Nanobody design against the DnaB-like N-terminal domain of an Acidobacteriota DNA helicase

The target is a DNA helicase DnaB-like N-terminal domain-containing protein from unclassified Acidobacteriota.

Target sequence: MPTREEILATEAKVLQAMCAGTPEGTVWDQGMLLLGAYPFQDVIHQLIFDTLQEINTDLPAVIRQQLAARLTRKGFPAVDTEKFLAASVLAGEEAVALMKKLREWSRGEVRPDATVR

Starting nanobody: QVQLQESGGGLVQAGGSLRLSCAASGSSFSIDAAGWYRQAPGKQRELVAHSNIDGGNLYADSVKGRFTISRDNAKNTVYLQMNSLKPEDTAVYYCNALIETRSGYLTLYWGQGTQVTVSS

A model of the two together, with the target as the first chain:
């Protein structure tokens, strides 16, 4: 089981890749598909994901233009958007693998095999 | 290889309904997640609906309450039921899917698109 710190760091990396793209291209579509039902553990992370869905584009230039303004209109002007808009260093395949891990980790919290005594 | 094929598009009067289908074909695969997108002339492509194996169905605000995504795993088919159609729903509709093959990797596939035209 991952630590909370590991989960939050992974959420941030995935959101950065969705906002800014990767060197190979955008992963916004994959993020929406894989994480649509994923419960982000950080409230700001959930807010960013929801805002990405509302912007409804995979184009990093449009996301850059709109993210802070939309967060401000929602009542969250203090969110530090710059760290999510900075260029991602993840390969596109790495970003998708992390999205898959987040989803698997969220399922693993209900496993019954921790009953060994 | 996996192929996605949309069907069910056409011309319909405002207020009407259409059901789009997206059939996945190929050997030895499973659909992890699927979505419907649309693009009208001169506009950006937009996500309409998506569904994943963990039970989340999400919709664009412009279609909530009118459109329903569903899937039939036995047929490897994803559906979009579109009710109360409006002229602004006129677009080419595309399905996509994240599909896991024997390699264990998820690959994103797109369909060719199907035209939906809603007349006033």
């Amino acid at each position: 089981m991952p630590t909370r710190e590991e989960i939050l760091a992974t959420e941030a990396k995935v959101l950065q890749a969705m906002c800014a793209g990767t060197p190979e291209g955008t992963v916004w579509d994959q993020g929406m598909l894989l994480l649509g039902a994923y419960p982000f553990q950080d409230v700001i992370h959930q807010l960013i994901f929801d805002t990405l869905q509302e912007i409804n584009t995979d184009l990093p230039a449009v996301i850059r233009q709109q993210l802070a303004a939309r967060l401000t209109r929602k009542g969250f002007p203090a969110v530090d958007t710059e760290k999510f808009l900075a260029a991602s260093v993840l390969a596109g395949e790495e970003a998708v693998a992390l999205m898959k891990k987040l989803r698997e980790w969220s399922r693993g919290e209900v496993r019954p095999d921790a009953t060994v005594r | 290889q996996v192929q996605l094929q949309e069907s069910g598009g056409g011309l319909v009067q405002a207020g009407g309904s259409l059901r789009l289908s997206c059939a996945a074909s190929g050997s030895s695969f499973s659909i992890d997640a699927a979505g419907w997108y649309r693009q009208a002339p001169g506009k950006q492509r937009e996500l309409v609906a998506h569904s994943n194996i963990d039970g989340g169905n999400l919709y664009a605000d412009s279609v909530k309450g009118r459109f329903t995504i569903s899937r039939d795993n036995a047929k490897n088919t994803v559906y979009l039921q579109m009710n109360s159609l409006k002229p602004e729903d006129t677009a080419v509709y595309y399905c996509n899917a994240l599909i896991e093959t024997r390699s264990g990797y998820l690959t994103l596939y797109w369909g060719q698109g199907t035209q939906v035209t809603v007349s006033s």

Every structure here is a computer model, and every verdict on binding is a prediction drawn from the modelled interface, not a laboratory measurement.

The first design carried one replacement in the CDR3 loop, G104D (residues are numbered straight along each chain). It ranked higher than the start, a plain predicted gain, and became the baseline. G104 had made a backbone hydrogen bond to the target's K100. D104 only grazed the target's V116, while its neighbour Y105 took over a backbone hydrogen bond to K100 and also lay against that residue. The new side chain therefore did little by direct contact. Its negative charge may suit a region of the target rich in lysine and arginine, but that is an inference.

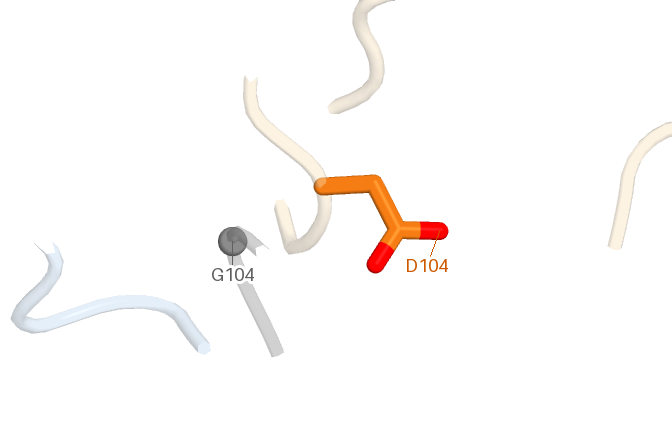
Close-up of G104D, with the old side chain in gray and the new one in orange; no target residue is close enough to be drawn in blue. In every panel, a dashed line is a polar contact in that particular model; the text goes by what most predictions agree on, which may be fewer bonds.

Next came N52W, in CDR2. This was another plain predicted gain, and W52 joined D104 in the baseline. N52 had rested against the target's A37. The tryptophan side chain hydrogen-bonded to the backbone of the target's L33 and covered G36, A37 and R117. Nearby, the binder's G56 and N57 formed backbone-to-backbone hydrogen bonds with the target's A114, T115 and R117, although a salt bridge from D54 to R107 was lost. A broad aromatic side chain that can also hydrogen-bond probably suits this patch better than a small polar one.

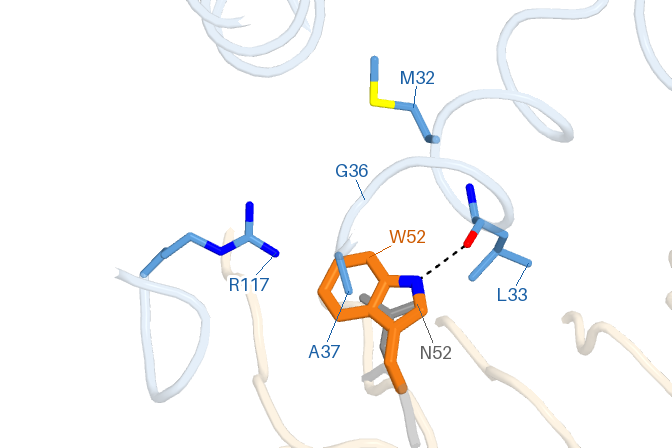
Close-up of N52W with the target's M32, L33, G36, A37 and R117.

Y105K changed the CDR3 residue beside D104. It ranked far lower than the baseline, which stayed as it was. Y105 had made a backbone hydrogen bond to the target's K100 and lain against K100 and E104. With lysine there, the model no longer settled on a placement it could trust, so no new contacts can be read. A likely reason is that a second positive charge is unwelcome next to K100.

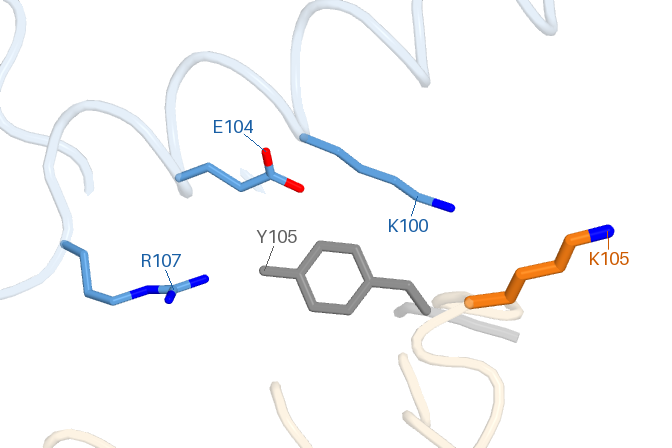
Close-up of Y105K, laid onto the earlier design's pose, with the target's K100, E104 and R107.

D104G put the original glycine back at position 104, this time alongside W52. The predicted loss was large, and D104 was kept. The aspartate had no steady contact with the target, yet without it the modelled complex lost its dependable arrangement. The contacts do not explain this. The result does agree in direction with G104D, and loss of a helpful negative charge remains a possible reason.

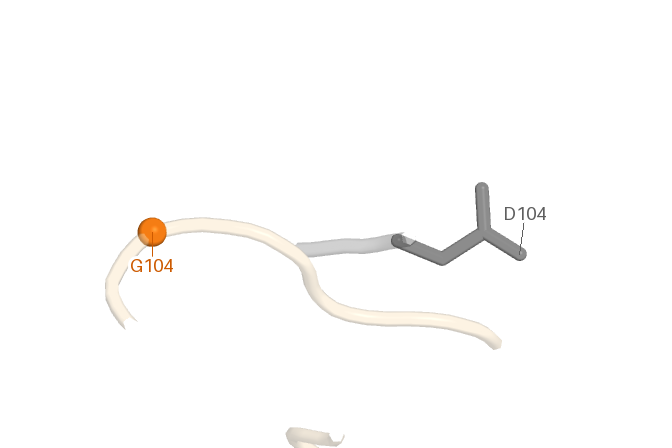
Close-up of D104G, laid onto the earlier design's pose; no target residue is close enough to be drawn.

A33G trimmed a small side chain in CDR1. The design fell far below the baseline in the ranking and was not carried forward. A33 had made only slight contact with the target's L33, and the glycine version gave no reliable pose to compare. So little contact was at stake that the size of the loss is not explained by it; glycine's greater flexibility may have disturbed the loop.

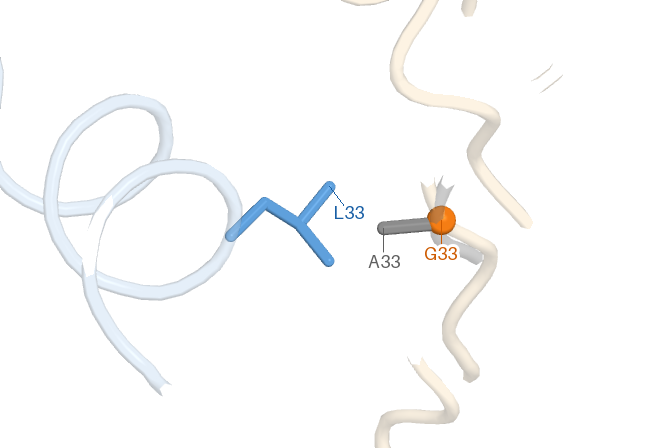
Close-up of A33G, laid onto the earlier design's pose, with the target's L33.

L98V shortened a greasy side chain in CDR3. It brought a large predicted loss, leaving the baseline unchanged. L98 had sat against the target's L33 and L34, a hydrophobic pairing. Valine is hydrophobic too, but smaller, and the model could not place the variant with confidence. The likeliest reading is that valine fills the space beside the two target leucines less well.

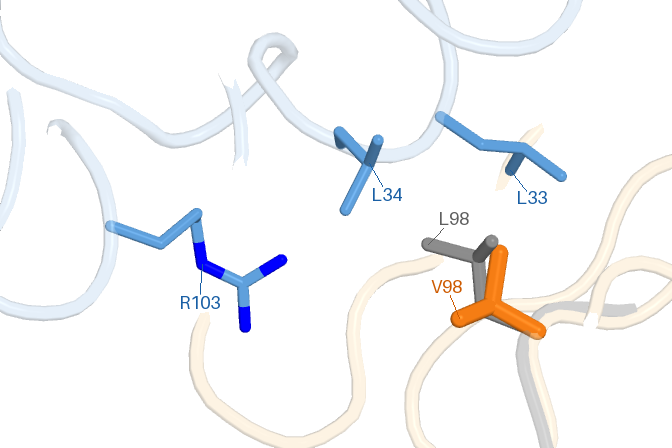
Close-up of L98V, laid onto the earlier design's pose, with the target's L33, L34 and R103.

With L58F, at the end of CDR2, an aromatic side chain replaced an aliphatic one. The design ranked about level with the baseline, so L58 stayed. Leucine had touched the target's Q53 and R117; phenylalanine kept Q53 but not R117. Backbone hydrogen bonds from the binder's G56 to A114 and from N57 to T115 also went, as did the contact of Y59 with V116. Both side chains are hydrophobic, which may be why the position tolerated the swap despite those losses.

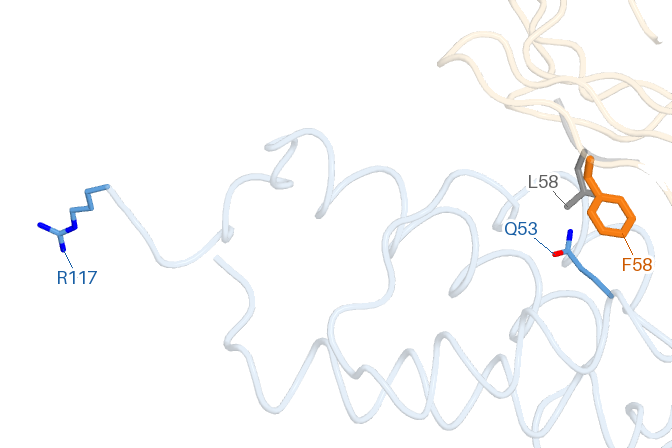
Close-up of L58F with the target's Q53 and R117.

N96P placed a proline near the start of CDR3. Its predicted binding was far weaker than the baseline's, and N96 was retained. The residue itself had little to lose, since both asparagine and proline only brushed the target's L33. The whole pose moved, however: D54 gained a salt bridge with R103, while Q44 lost its hydrogen bond to T57 and the backbone bonds to A114 and T115 disappeared. Proline's rigidity may have reshaped the loop.

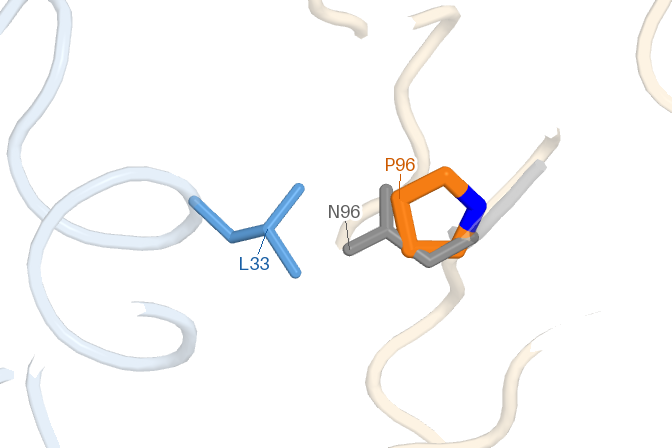
Close-up of N96P with the target's L33.

W52S returned to the CDR2 position that N52W had changed, now with a small polar residue. It ranked far lower, and W52 held its place. The tryptophan had hydrogen-bonded to the backbone of the target's L33 and covered G36, A37 and R117. The serine version yielded no trustworthy placement. Serine is too small to cover that surface, which probably contributed, though size alone does not show why it fell so far when the original asparagine had supported a usable pose.

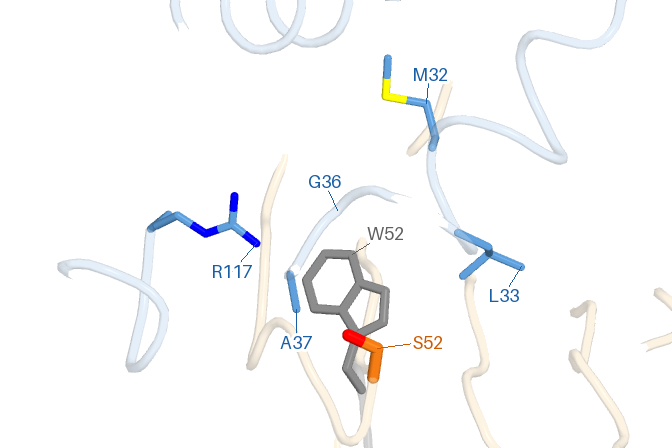
Close-up of W52S, laid onto the earlier design's pose, with the target's M32, L33, G36, A37 and R117.

D32S removed a charged side chain from CDR1. A large predicted loss followed, and the baseline kept D32. The aspartate had formed a salt bridge with the target's R103. Serine carries no charge and cannot replace that link, and the model found no convincing pose for the variant. Losing the opposite charge to R103 is the most direct explanation.

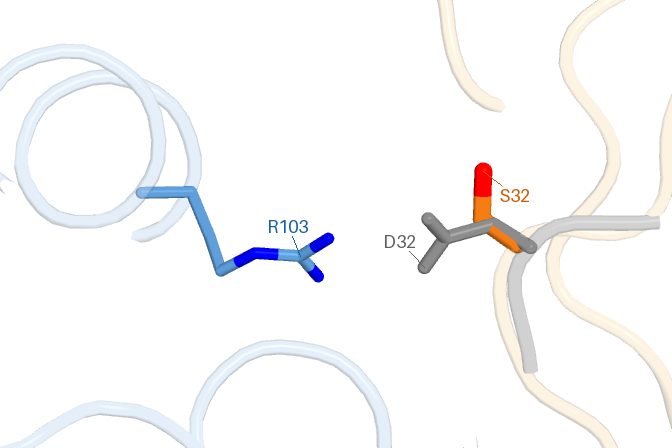
Close-up of D32S, laid onto the earlier design's pose, with the target's R103.

W52P tried proline at position 52. This design also ranked far below the baseline and was set aside. Of the tryptophan's contacts, only the one with the target's A37 survived; the hydrogen bond to the backbone of L33 and the coverage of G36 and R117 were gone. The pose shifted, H50 drew away from M32, and the backbone bonds of G56 and N57 to A114 and T115 were lost. Proline offers neither tryptophan's broad aromatic face nor a side-chain hydrogen bond.

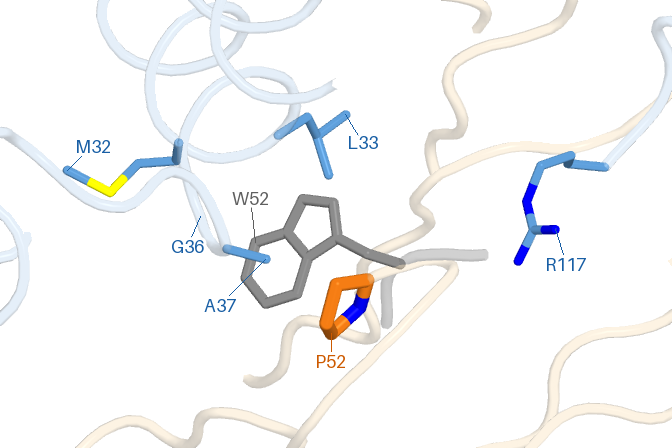
Close-up of W52P with the target's M32, L33, G36, A37 and R117.

A33L enlarged the CDR1 residue that A33G had trimmed. The outcome was again a large predicted loss, so A33 remained. Alanine had just touched the target's L33, and leucine might have been expected to add hydrophobic contact there. Instead the model gave no dependable pose. The extra bulk may not fit, but without a reliable structure this cannot be confirmed.

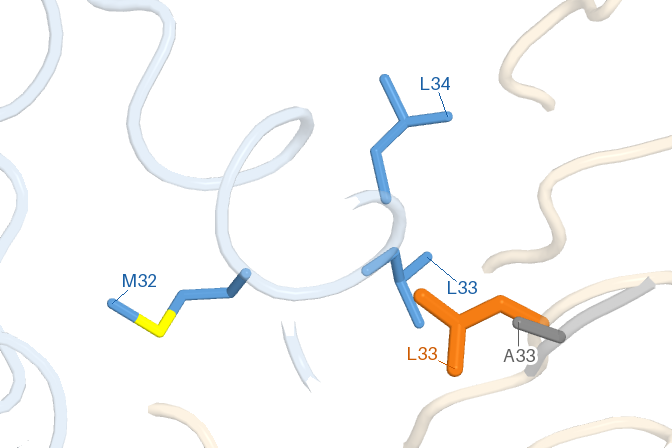
Close-up of A33L, laid onto the earlier design's pose, with the target's M32, L33 and L34.

G56E, in CDR2, gave a large side chain to a residue that had none. It ranked far lower than the baseline, and the glycine was kept. G56 had paired with the target's A114 through a backbone-to-backbone hydrogen bond. In the variant the binder sat differently on the target and E56 made no steady contact. Glutamate's added bulk may be hard to fit where glycine had lain close to the target.

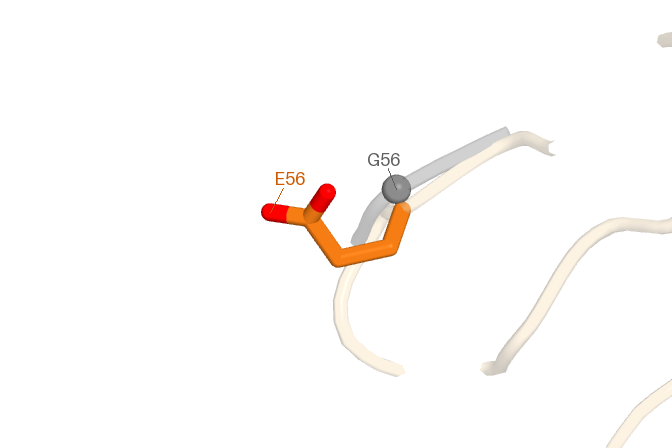
Close-up of G56E, with the old binder laid onto the new pose; no target residue is close enough to be drawn.

L58E exchanged the hydrophobic residue at position 58 for a charged one. The result was a plain predicted loss, and L58 stayed in the baseline. Where leucine had rested on the target's Q53 and R117, glutamate made only faint contact with Q53. All the backbone hydrogen bonds from G56 and N57 to A114, T115 and R117 vanished as well. A negative charge might have attracted R117, but no such contact formed; the loss of a hydrophobic side chain is the likelier influence.

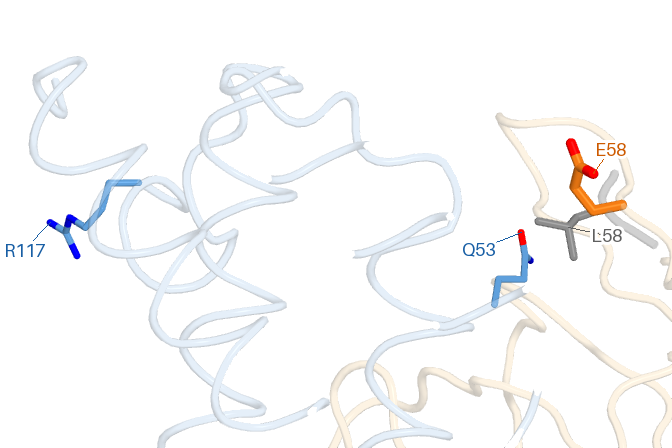
Close-up of L58E with the target's Q53 and R117.

G55R set a long, positively charged side chain in CDR2. It ranked lower than the baseline, by a plain margin, and was dropped. G55 had scarcely met the target's A114. R55 did find partners: its side chain hydrogen-bonded to the backbone of G36 and lay over G36 and A37, and D54 regained a salt bridge with R107. Against that, G56 and N57 lost their backbone bonds to A114, T115 and R117. The bulky arginine seems to have gained its contacts at the expense of that pairing.

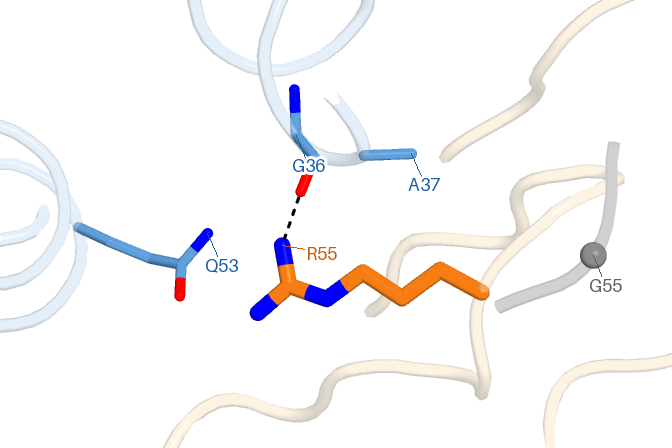
Close-up of G55R with the target's G36, A37 and Q53.

L58P tested proline at position 58. The predicted loss was large, and leucine was retained. Proline barely reached the target's Q53 and no longer touched R117, and the backbone bonds of G56 and N57 to A114, T115 and R117 were absent. Proline is both smaller than leucine and more rigid, and either property could have contributed.

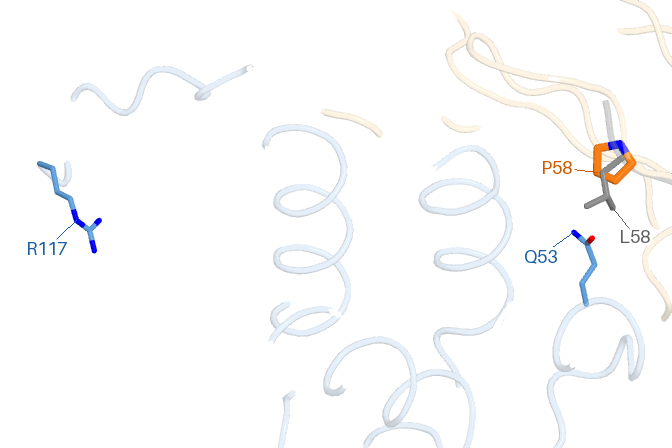
Close-up of L58P with the target's Q53 and R117.

Y105R brought the other long basic side chain to position 105. It ranked far lower than the baseline, and Y105 was kept. The tyrosine's backbone hydrogen bond to the target's K100 and its contact with E104 were lost, leaving only a light touch on K100. The backbone bonds from G56 and N57 were missing too. As with lysine, repulsion between like charges near K100 is a plausible cause.

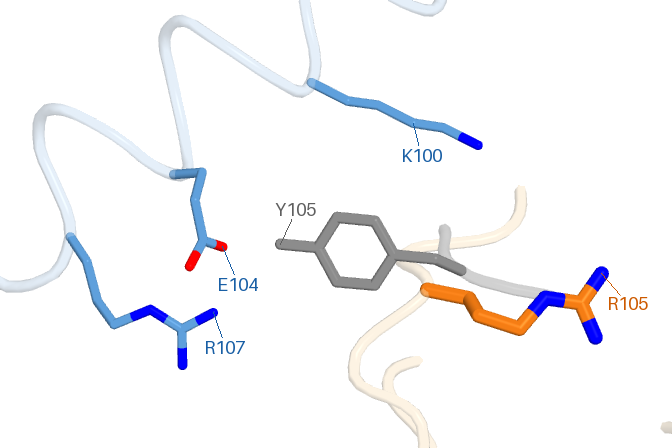
Close-up of Y105R with the target's K100, E104 and R107.

G56F put a large aromatic residue where G56E had put a charged one. It came out with a plain predicted loss, and G56 stayed. Phenylalanine gained contact with the target's A37, but the backbone hydrogen bond to A114 was gone, along with those from N57 to T115 and R117 and the contact between Y59 and V116. One new hydrophobic contact apparently did not make up for what the added bulk displaced.

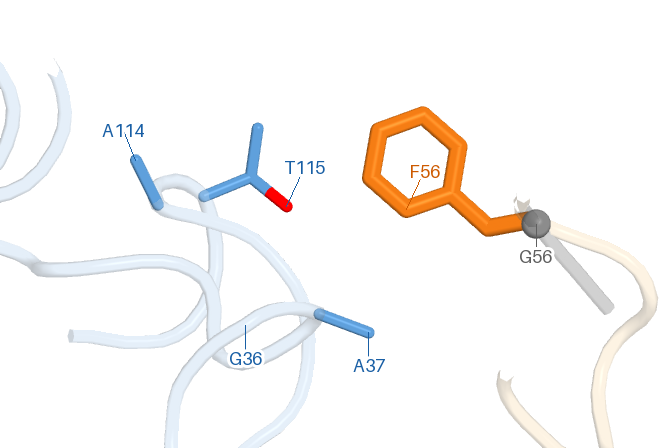
Close-up of G56F with the target's G36, A37, A114 and T115.

The best design overall was therefore the baseline set by N52W: the starting nanobody with G104D and N52W together. It ranked far higher than the start, although confidence in its modelled interface is only moderate.

Final nanobody: QVQLQESGGGLVQAGGSLRLSCAASGSSFSIDAAGWYRQAPGKQRELVAHSWIDGGNLYADSVKGRFTISRDNAKNTVYLQMNSLKPEDTAVYYCNALIETRSDYLTLYWGQGTQVTVSS

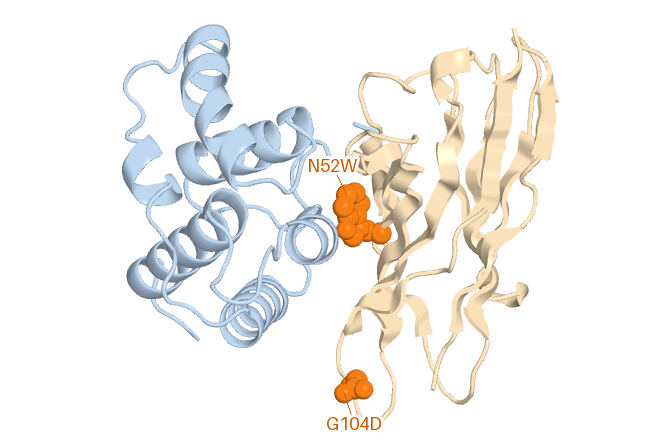
The whole final complex, with the target in pale blue, the binder in pale orange and the side chains that differ from the start as orange spheres.

What this target appears to want is a mix of hydrophobic cover and well-placed negative charge. At position 52 the predictions favor tryptophan, which covers G36, A37 and R117 and hydrogen-bonds to the backbone of L33; asparagine ranked lower, and serine and proline far lower. Position 98 calls for leucine against L33 and L34, since even valine cost a great deal. Position 58 should stay hydrophobic: leucine and phenylalanine ranked about level, glutamate lower and proline far lower.

Around K100 and R103, the predictions favor D32 for its salt bridge with R103 and tyrosine at 105, where both lysine and arginine did badly. Aspartate beat glycine at 104 in both comparisons, though its contacts do not show why. In the final model R45 also forms salt bridges with the target's D29 and D58, but no replacement tested it.

Small residues matter as well. Glycine is favored at 55 and 56, where every larger side chain tried came with the loss of backbone pairing to A114 or a changed pose. That pairing is not the whole story, because L58F lost part of it without dropping in rank. Alanine is favored at 33 over both glycine and leucine, for reasons the contacts leave open. Proline is best avoided at 52, 58 and 96, as each attempt brought a large predicted loss.